The target is a Cache domain-containing protein from Pseudomonadota.

Target sequence: MGTPEEAQAMSQKAAALVNEKGEEAFGVFAAKDGGFIEKDLYVFCMDLEGNMLSHAVKPDLVGKNLKDFNKYGDHLFQDMIKVASDSGEGWVDYKWPYPGSDEVKDKTSYIIKNDKGFFCGVGAYK

Starting minibinder: QNVFEEMLEEMAKVGGLEKMYLIFKKYLEEYPDKIEEMKKAVMEYYGISLEEFAEAFERAYKIAKKRKEKREKEKKNQ

Predicted structure:
Amino acid sequence: MGTPEEAQAMSQKAAALVNEKGEEAFGVFAAKDGGFIEKDLYVFCMDLEGNMLSHAVKPDLVGKNLKDFNKYGDHLFQDMIKVASDSGEGWVDYKWPYPGSDEVKDKTSYIIKNDKGFFCGVGAYK
Amino acid sequence: QNVFEEMLEEMAKVGGLEKMYLIFKKYLEEYPDKIEEMKKAVMEYYGISLEEFAEAFERAYKIAKKRKEKREKEKKNQ
């Protein structure tokens, strides 16, 4: 499993790529050999209104507004939007299914707002 | 190796939501004999139907258009 340190490093790399390429980064995040899928680490991106822009594991979420999503107990995307808006970057703890599974596990993601006006994150499971 | 992996590799080269949608549509049109392979690959890779995958691309296309219009509007105001 990926560690929080590995998740933060990948999150920083993802933010740098978005700052360089804008939305063209999304195809790289989705690609098996793009450098942004490793172990159980993957990139997701969301705008500050709660619209999912990119999700490497669950592409069916893209285009949905998930601001009020609370299936697993908390308003996790509201927490992320607040971190991105208030601090620009930071850790958010939440519950999320493990990739390829219905098992809901504890996850922490490092969220970074980019200079394109949205944020991306990479999480580590615990 | 398979048509789904080839599509994803092409999407990675161009990257944006609008272009990725166009590549998806291209692959469905150019490889109609591969549709069952595509359905199987999408289910194995993402755990969803090809229809759910296609719907996500249509939503992504709308978002990409809205974001592009916002950027063009901001350029005019500069």

All structures and effects described here come from computer predictions, and none has been confirmed by experiment.

The first design makes two edits to the binder: p.Leu17Gln, where leucine rests against target Phe26, and p.Phe53Tyr, where the ring lies on target Pro59. It outperforms the starting design in silico and becomes the template for further edits. Both contacts survive, and Gln17 adds a hydrogen bond to the backbone of target Leu53, although binder Ala56 eases off target Asp60. The new bond is a plausible source of the gain, but Tyr53 may contribute.

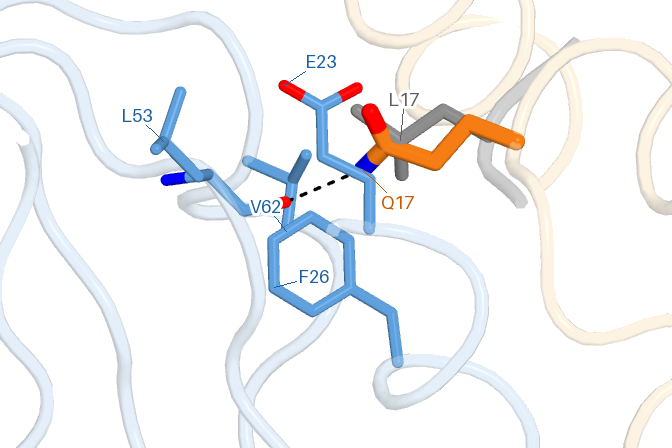
The p.Leu17Gln edit near target Glu23, Phe26, Leu53 and Val62, with the old side chain in gray, the new one in orange and target residues in blue. These views use one predicted model apiece and draw its polar contacts as dashes; the discussion ignores those that don't recur across predictions.

Next, p.Tyr46Phe removes the hydroxyl from a ring touching target Val57 and Pro59, while p.Ala56Gly removes a methyl that grazes target Pro59, Asp60 and Val62. The pair is expected to hurt badly. The binder can no longer be placed with confidence. The hydroxyl may matter, or flexible glycine may loosen the fourth helix.

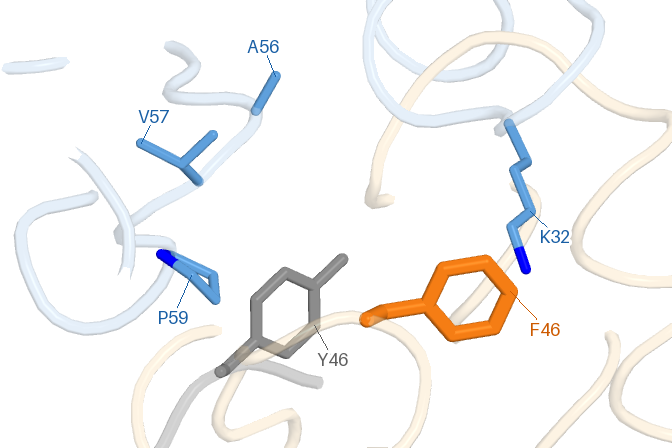
The p.Tyr46Phe edit, overlaid on the template's pose, with target Val57 and Pro59.

Two arginines change with p.Arg59Ile and p.Arg67Gln. Arg59 hydrogen-bonds to the backbone of target Asp60 and Val62 and lies along Gly63 and Lys64. Arg67 forms a salt bridge with target Glu23, touches Leu53 and bonds to the backbone of Lys116. This design heavily underperforms in silico and has no reliable docked position. Isoleucine's side chain cannot donate hydrogen bonds and glutamine has no charge, so two polar anchors are probably weakened at once.

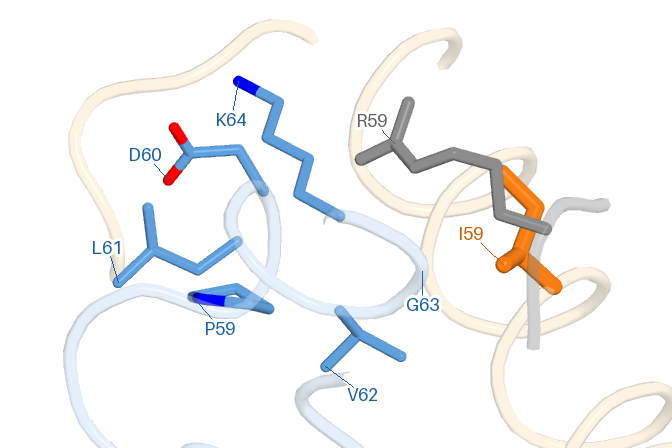
The p.Arg59Ile edit beside the target stretch from Pro59 to Lys64.

The edits p.Ile23Val and p.Ala60Gly shorten a residue with no lasting target contact and one that only brushes target Val62. Together they are expected to help, and both enter the template. Neither position gains a contact, but binder Ala56 settles back against target Asp60. The smaller side chains may let the helices sit differently, though the contacts explain little.

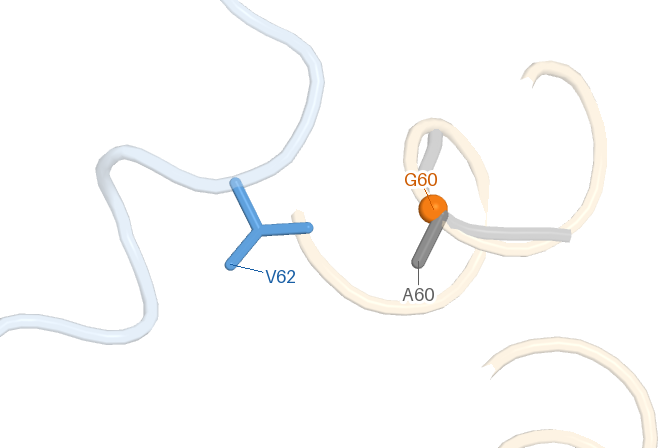
The p.Ala60Gly edit next to target Val62.

With p.Met11Phe and p.Gly16Thr, the design alters a methionine at the edge of target Gly27 and a loop glycine that hardly reaches target Glu23 and Glu24. It outperforms the template in silico and replaces it. Phe11 stays peripheral, whereas Thr16 lies against both glutamates and binder Arg67 fits more closely against target Glu23. Adding a side chain to the loop likely fills a gap, though the two edits are not tested apart.

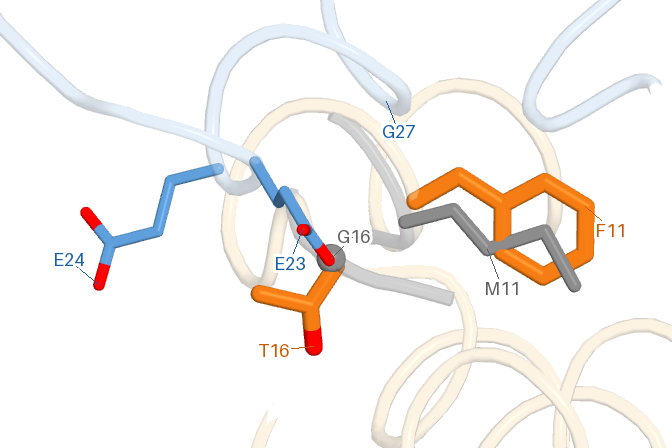
The p.Gly16Thr and p.Met11Phe edits with target Glu23, Glu24 and Gly27.

Four edits follow: p.Leu8Tyr, p.Ala12Asp, p.Tyr45Glu and p.Ala56Ser. Leu8 skims target Ala30, Ala31 and Lys32, and Ala12 skims target Gly27, Val28 and Ala31. Tyr45 leans on target Lys32, and Ala56 on target Asp60. The set is expected to hurt considerably. Yet Tyr8 reaches target Ala30, Asp12 meets target Val28 and Ala31, Glu45 pairs with target Lys32, and Ser56 bonds to the backbone of target Pro59. Pressing a charged aspartate against nonpolar residues may cost more than the new contacts return.

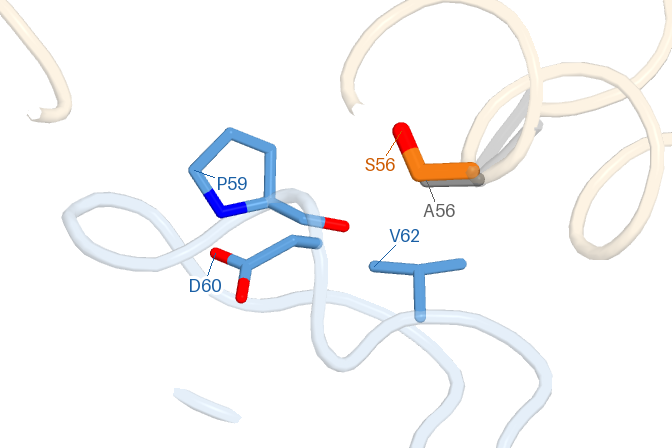
The p.Ala56Ser edit with target Pro59, Asp60 and Val62.

Another design combines p.Glu5Asp, p.Leu28Ile, p.Phe57Met and p.Ile63Leu. Glu5 has a salt bridge to target Lys32, Ile63 touches target Asn51 and Gly63, and the other two make no consistent target contact. The result outperforms the template in silico, so all four are carried forward. Asp5 keeps the bridge, binder Leu8 closes in on target Lys32, and Leu63 shifts onto target Leu53. That leucine pairing may offer a better hydrophobic fit, although no single edit can be credited.

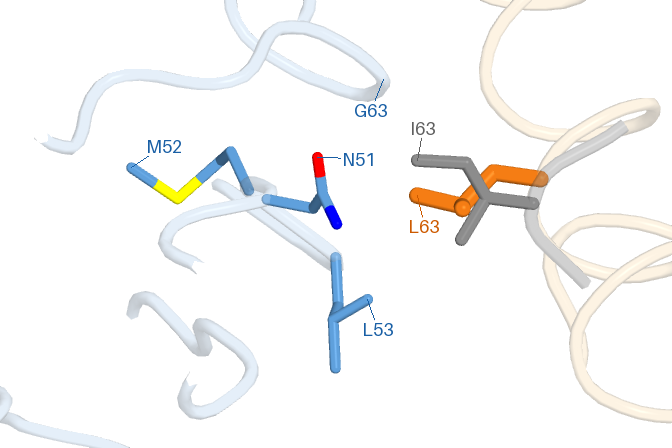
The p.Ile63Leu edit with target Asn51, Met52, Leu53 and Gly63.

Then come p.Gly15Thr, p.Gln17His, p.Tyr46Leu and p.Arg59Leu. Gly15 shares a backbone hydrogen bond with target Gly27, Gln17 bonds to target Leu53, Tyr46 covers target Val57 and Pro59, and Arg59 holds the target backbone at Asp60 and Val62. In silico, the design underperforms by a wide margin. Its placement is uncertain, probably because several anchors are disturbed together.

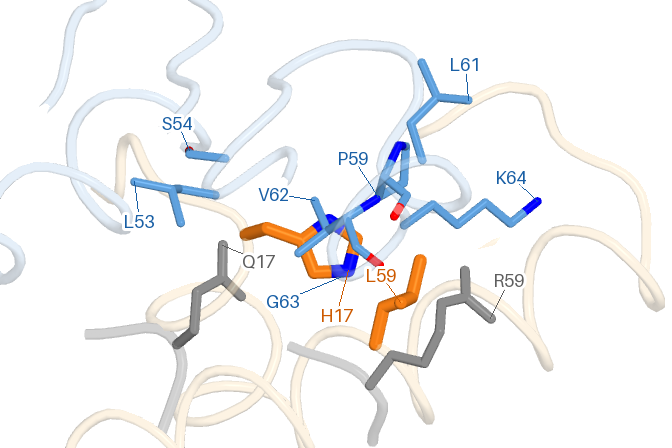
The p.Arg59Leu and p.Gln17His edits, overlaid on the template's pose, with target Leu53, Ser54, Val62 and Lys64.

The edits p.Asp5Glu, p.Phe11Met and p.Leu63Ile restore starting residues at positions facing target Lys32, Gly27 and Leu53, respectively. They come with p.Thr16Pro, beside target Glu23 and Glu24. This combination is expected to hurt greatly. Glu5 and Pro16 keep their partners, but Ile63 returns to target Asn51 and Gly63, and binder Leu8 leaves target Lys32. Binder Met20 gains a contact with target Gly27. Those shifts may matter, as may proline's stiffening of the loop.

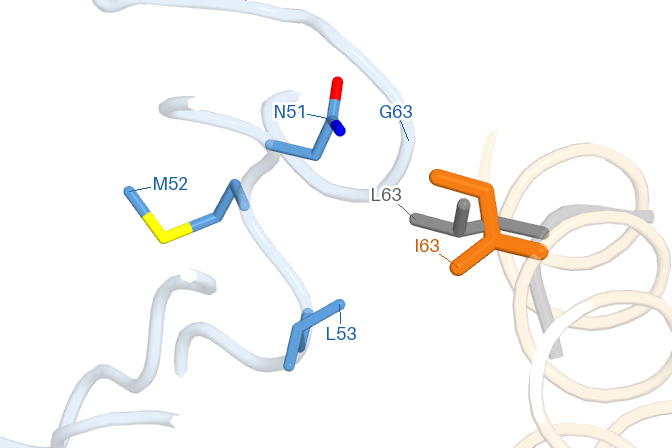
The p.Leu63Ile edit with target Asn51, Met52, Leu53 and Gly63.

Side chains grow with p.Ala12Met, p.Val14His, p.Gly15Met and p.Gly60Met. Ala12 has only glancing contact with target Gly27, Val28 and Ala31, as do Val14 with target Glu24 and Gly60 with target Val62. Gly15 supplies the backbone bond to target Gly27. The design underperforms sharply in silico. That bond persists, while Met12 reaches target Ala31, Asp33 and Gly34, and His14 and Met60 press on their existing neighbours. The contacts do not explain the loss, though added bulk could strain the fit.

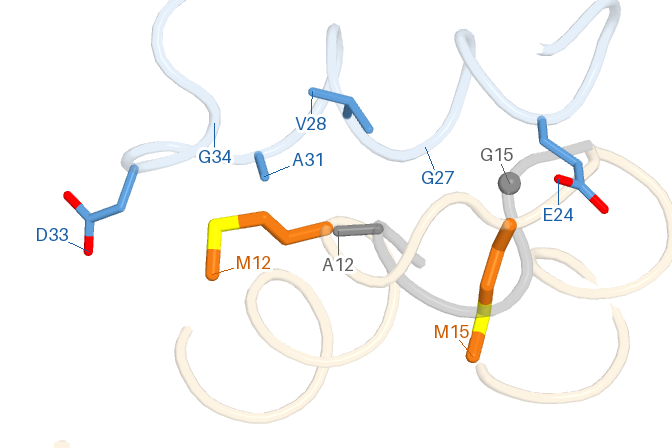
The p.Gly15Met and p.Ala12Met edits with target Gly27, Ala31, Asp33 and Gly34.

Two lysines arrive through p.Phe4Lys, at the fringe of target Lys32, and p.Gln17Lys, at the hydrogen bond to target Leu53. They are expected to hurt severely. No dependable pose emerges. Lys4 could repel the target's lysine, and Lys17 may bring charge to a sheltered spot better suited to a neutral amide.

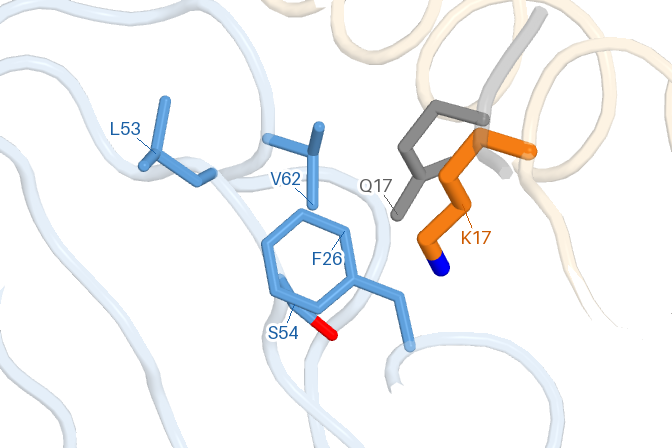
The p.Gln17Lys edit with target Phe26, Leu53, Ser54 and Val62.

In the next design, p.Met20Glu replaces a side chain lightly touching target Phe26, Gly27 and Ala30, and p.Arg71Tyr replaces a salt-bridge partner of target Glu23. It underperforms markedly in silico, leaving the docking unresolved. Glutamate is likely a poor match for that nonpolar patch, and tyrosine cannot supply the positive charge for the bridge.

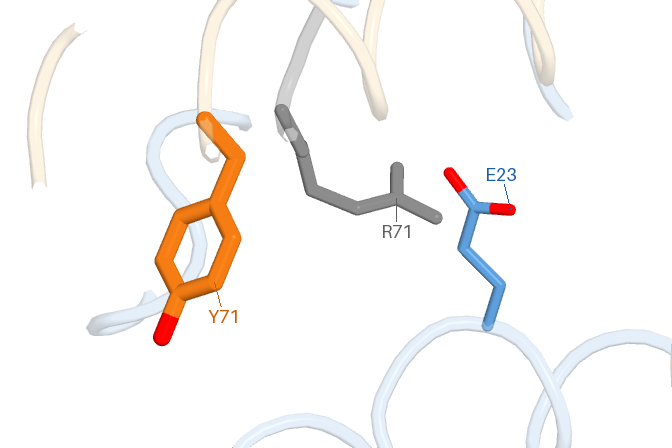
The p.Arg71Tyr edit opposite target Glu23.

The set p.Gln17Trp, p.Tyr46Asn, p.Arg59Lys and p.Arg67Pro alters the bond to target Leu53, the ring on target Val57 and Pro59, the bonds to target Asp60 and Val62, and the salt bridges to target Glu23 and Asp47. It is expected to hurt a great deal, and the prediction finds no convincing placement. Lysine keeps the charge but lacks arginine's broad hydrogen-bonding head, while proline tends to break helices. Any of the four could be responsible.

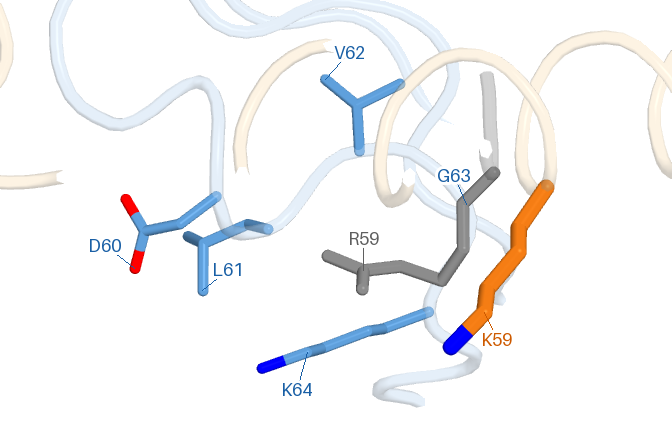
The p.Arg59Lys edit, overlaid on the template's pose, beside target residues Asp60 to Lys64.

Here p.Asp5Glu lengthens the partner of target Lys32, and p.Gln17Pro replaces the residue bonded to target Leu53. The pair strongly underperforms in silico. Pro17 touches target Phe26 but loses the hydrogen bond, and Glu5 barely reaches the lysine. Binder Leu8, Thr16 and Tyr46 each lose a contact too. Since earlier templates accommodate Glu5, proline is the likelier cause.

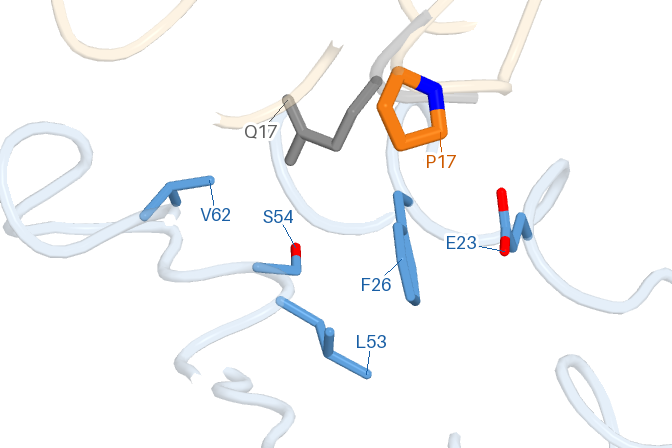
The p.Gln17Pro edit with target Glu23, Phe26 and Leu53.

Two aromatic positions change with p.Phe4Trp, just within reach of target Lys32, and p.Tyr53Met, on target Pro59. The design performs about as well as the template in silico, and the template stays. Trp4 has no stable contact, Met53 still covers the proline, and binder Tyr45 gains a hydrogen bond to target Lys32. Position 53 seems to need nonpolar surface more than a ring.

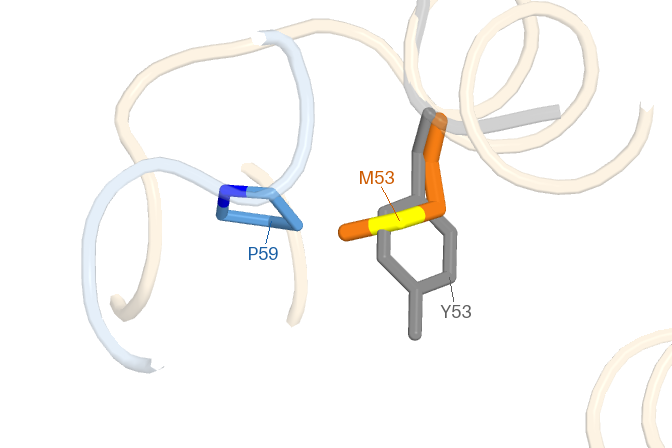
The p.Tyr53Met edit against target Pro59.

With p.Phe11Ala and p.Ala56Leu, a large residue near target Gly27 shrinks and a small one against target Asp60 grows. The exchange is expected to hurt substantially. The binder's position becomes uncertain. Leucine may crowd the aspartate, or losing the phenyl ring may weaken the binder's own core.

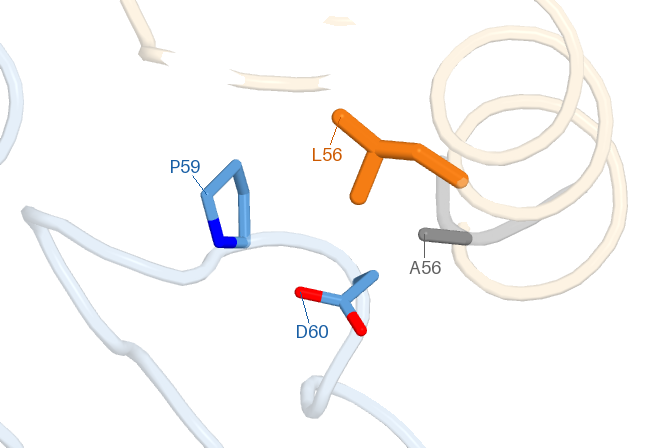
The p.Ala56Leu edit with target Pro59 and Asp60.

The best design overall is the template that acquired Leu63. It carries p.Glu5Asp, p.Met11Phe, p.Gly16Thr, p.Leu17Gln, p.Ile23Val, p.Leu28Ile, p.Phe53Tyr, p.Phe57Met, p.Ala60Gly and p.Ile63Leu. It far outperforms the starting design in silico, and its interface is predicted with confidence.

Final sequence: QNVFDEMLEEFAKVGTQEKMYLVFKKYIEEYPDKIEEMKKAVMEYYGISLEEYAEAMERGYKLAKKRKEKREKEKKNQ

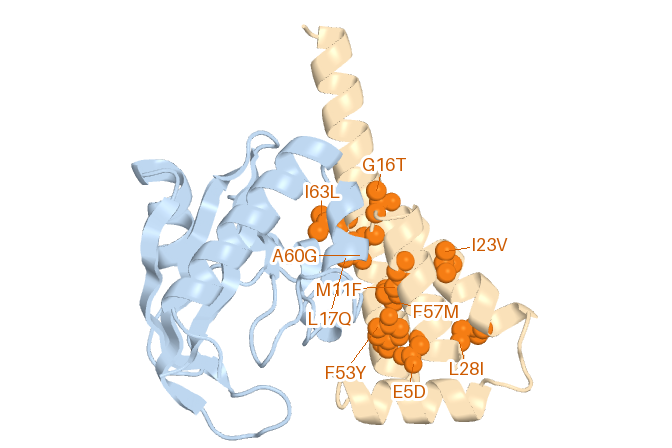
The final complex, with the target in pale blue, the binder in pale orange and side chains that differ from the start as orange spheres.

Against this target, the predictions favor a binder that hydrogen-bonds to exposed backbone: Gly15 to target Gly27, Gln17 to target Leu53, and Arg59 to target Asp60 and Val62. They also favor complementary charges, with Arg67 facing target Glu23 and Asp47, Arg71 facing target Glu23, and Asp5 facing target Lys32.

Around these anchors, the preferred packing puts Tyr46 on target Val57 and Pro59, tyrosine or methionine at binder position 53 on the same proline, and Leu63 on target Leu53. Binder Thr16 fits against target Glu23 and Glu24, Leu8 and Tyr45 flank target Lys32, and Ile48 and the small Ala56 meet target Asp60.

The predictions argue against replacing the three arginines, putting proline at binder position 16 or 17, placing acids at 12 or 20 beside nonpolar target surface, and adding bulk at 12, 15, 56 or 60. Because every design changes several residues, these preferences are inferences from combinations, and extra contacts alone do not ensure better predicted binding.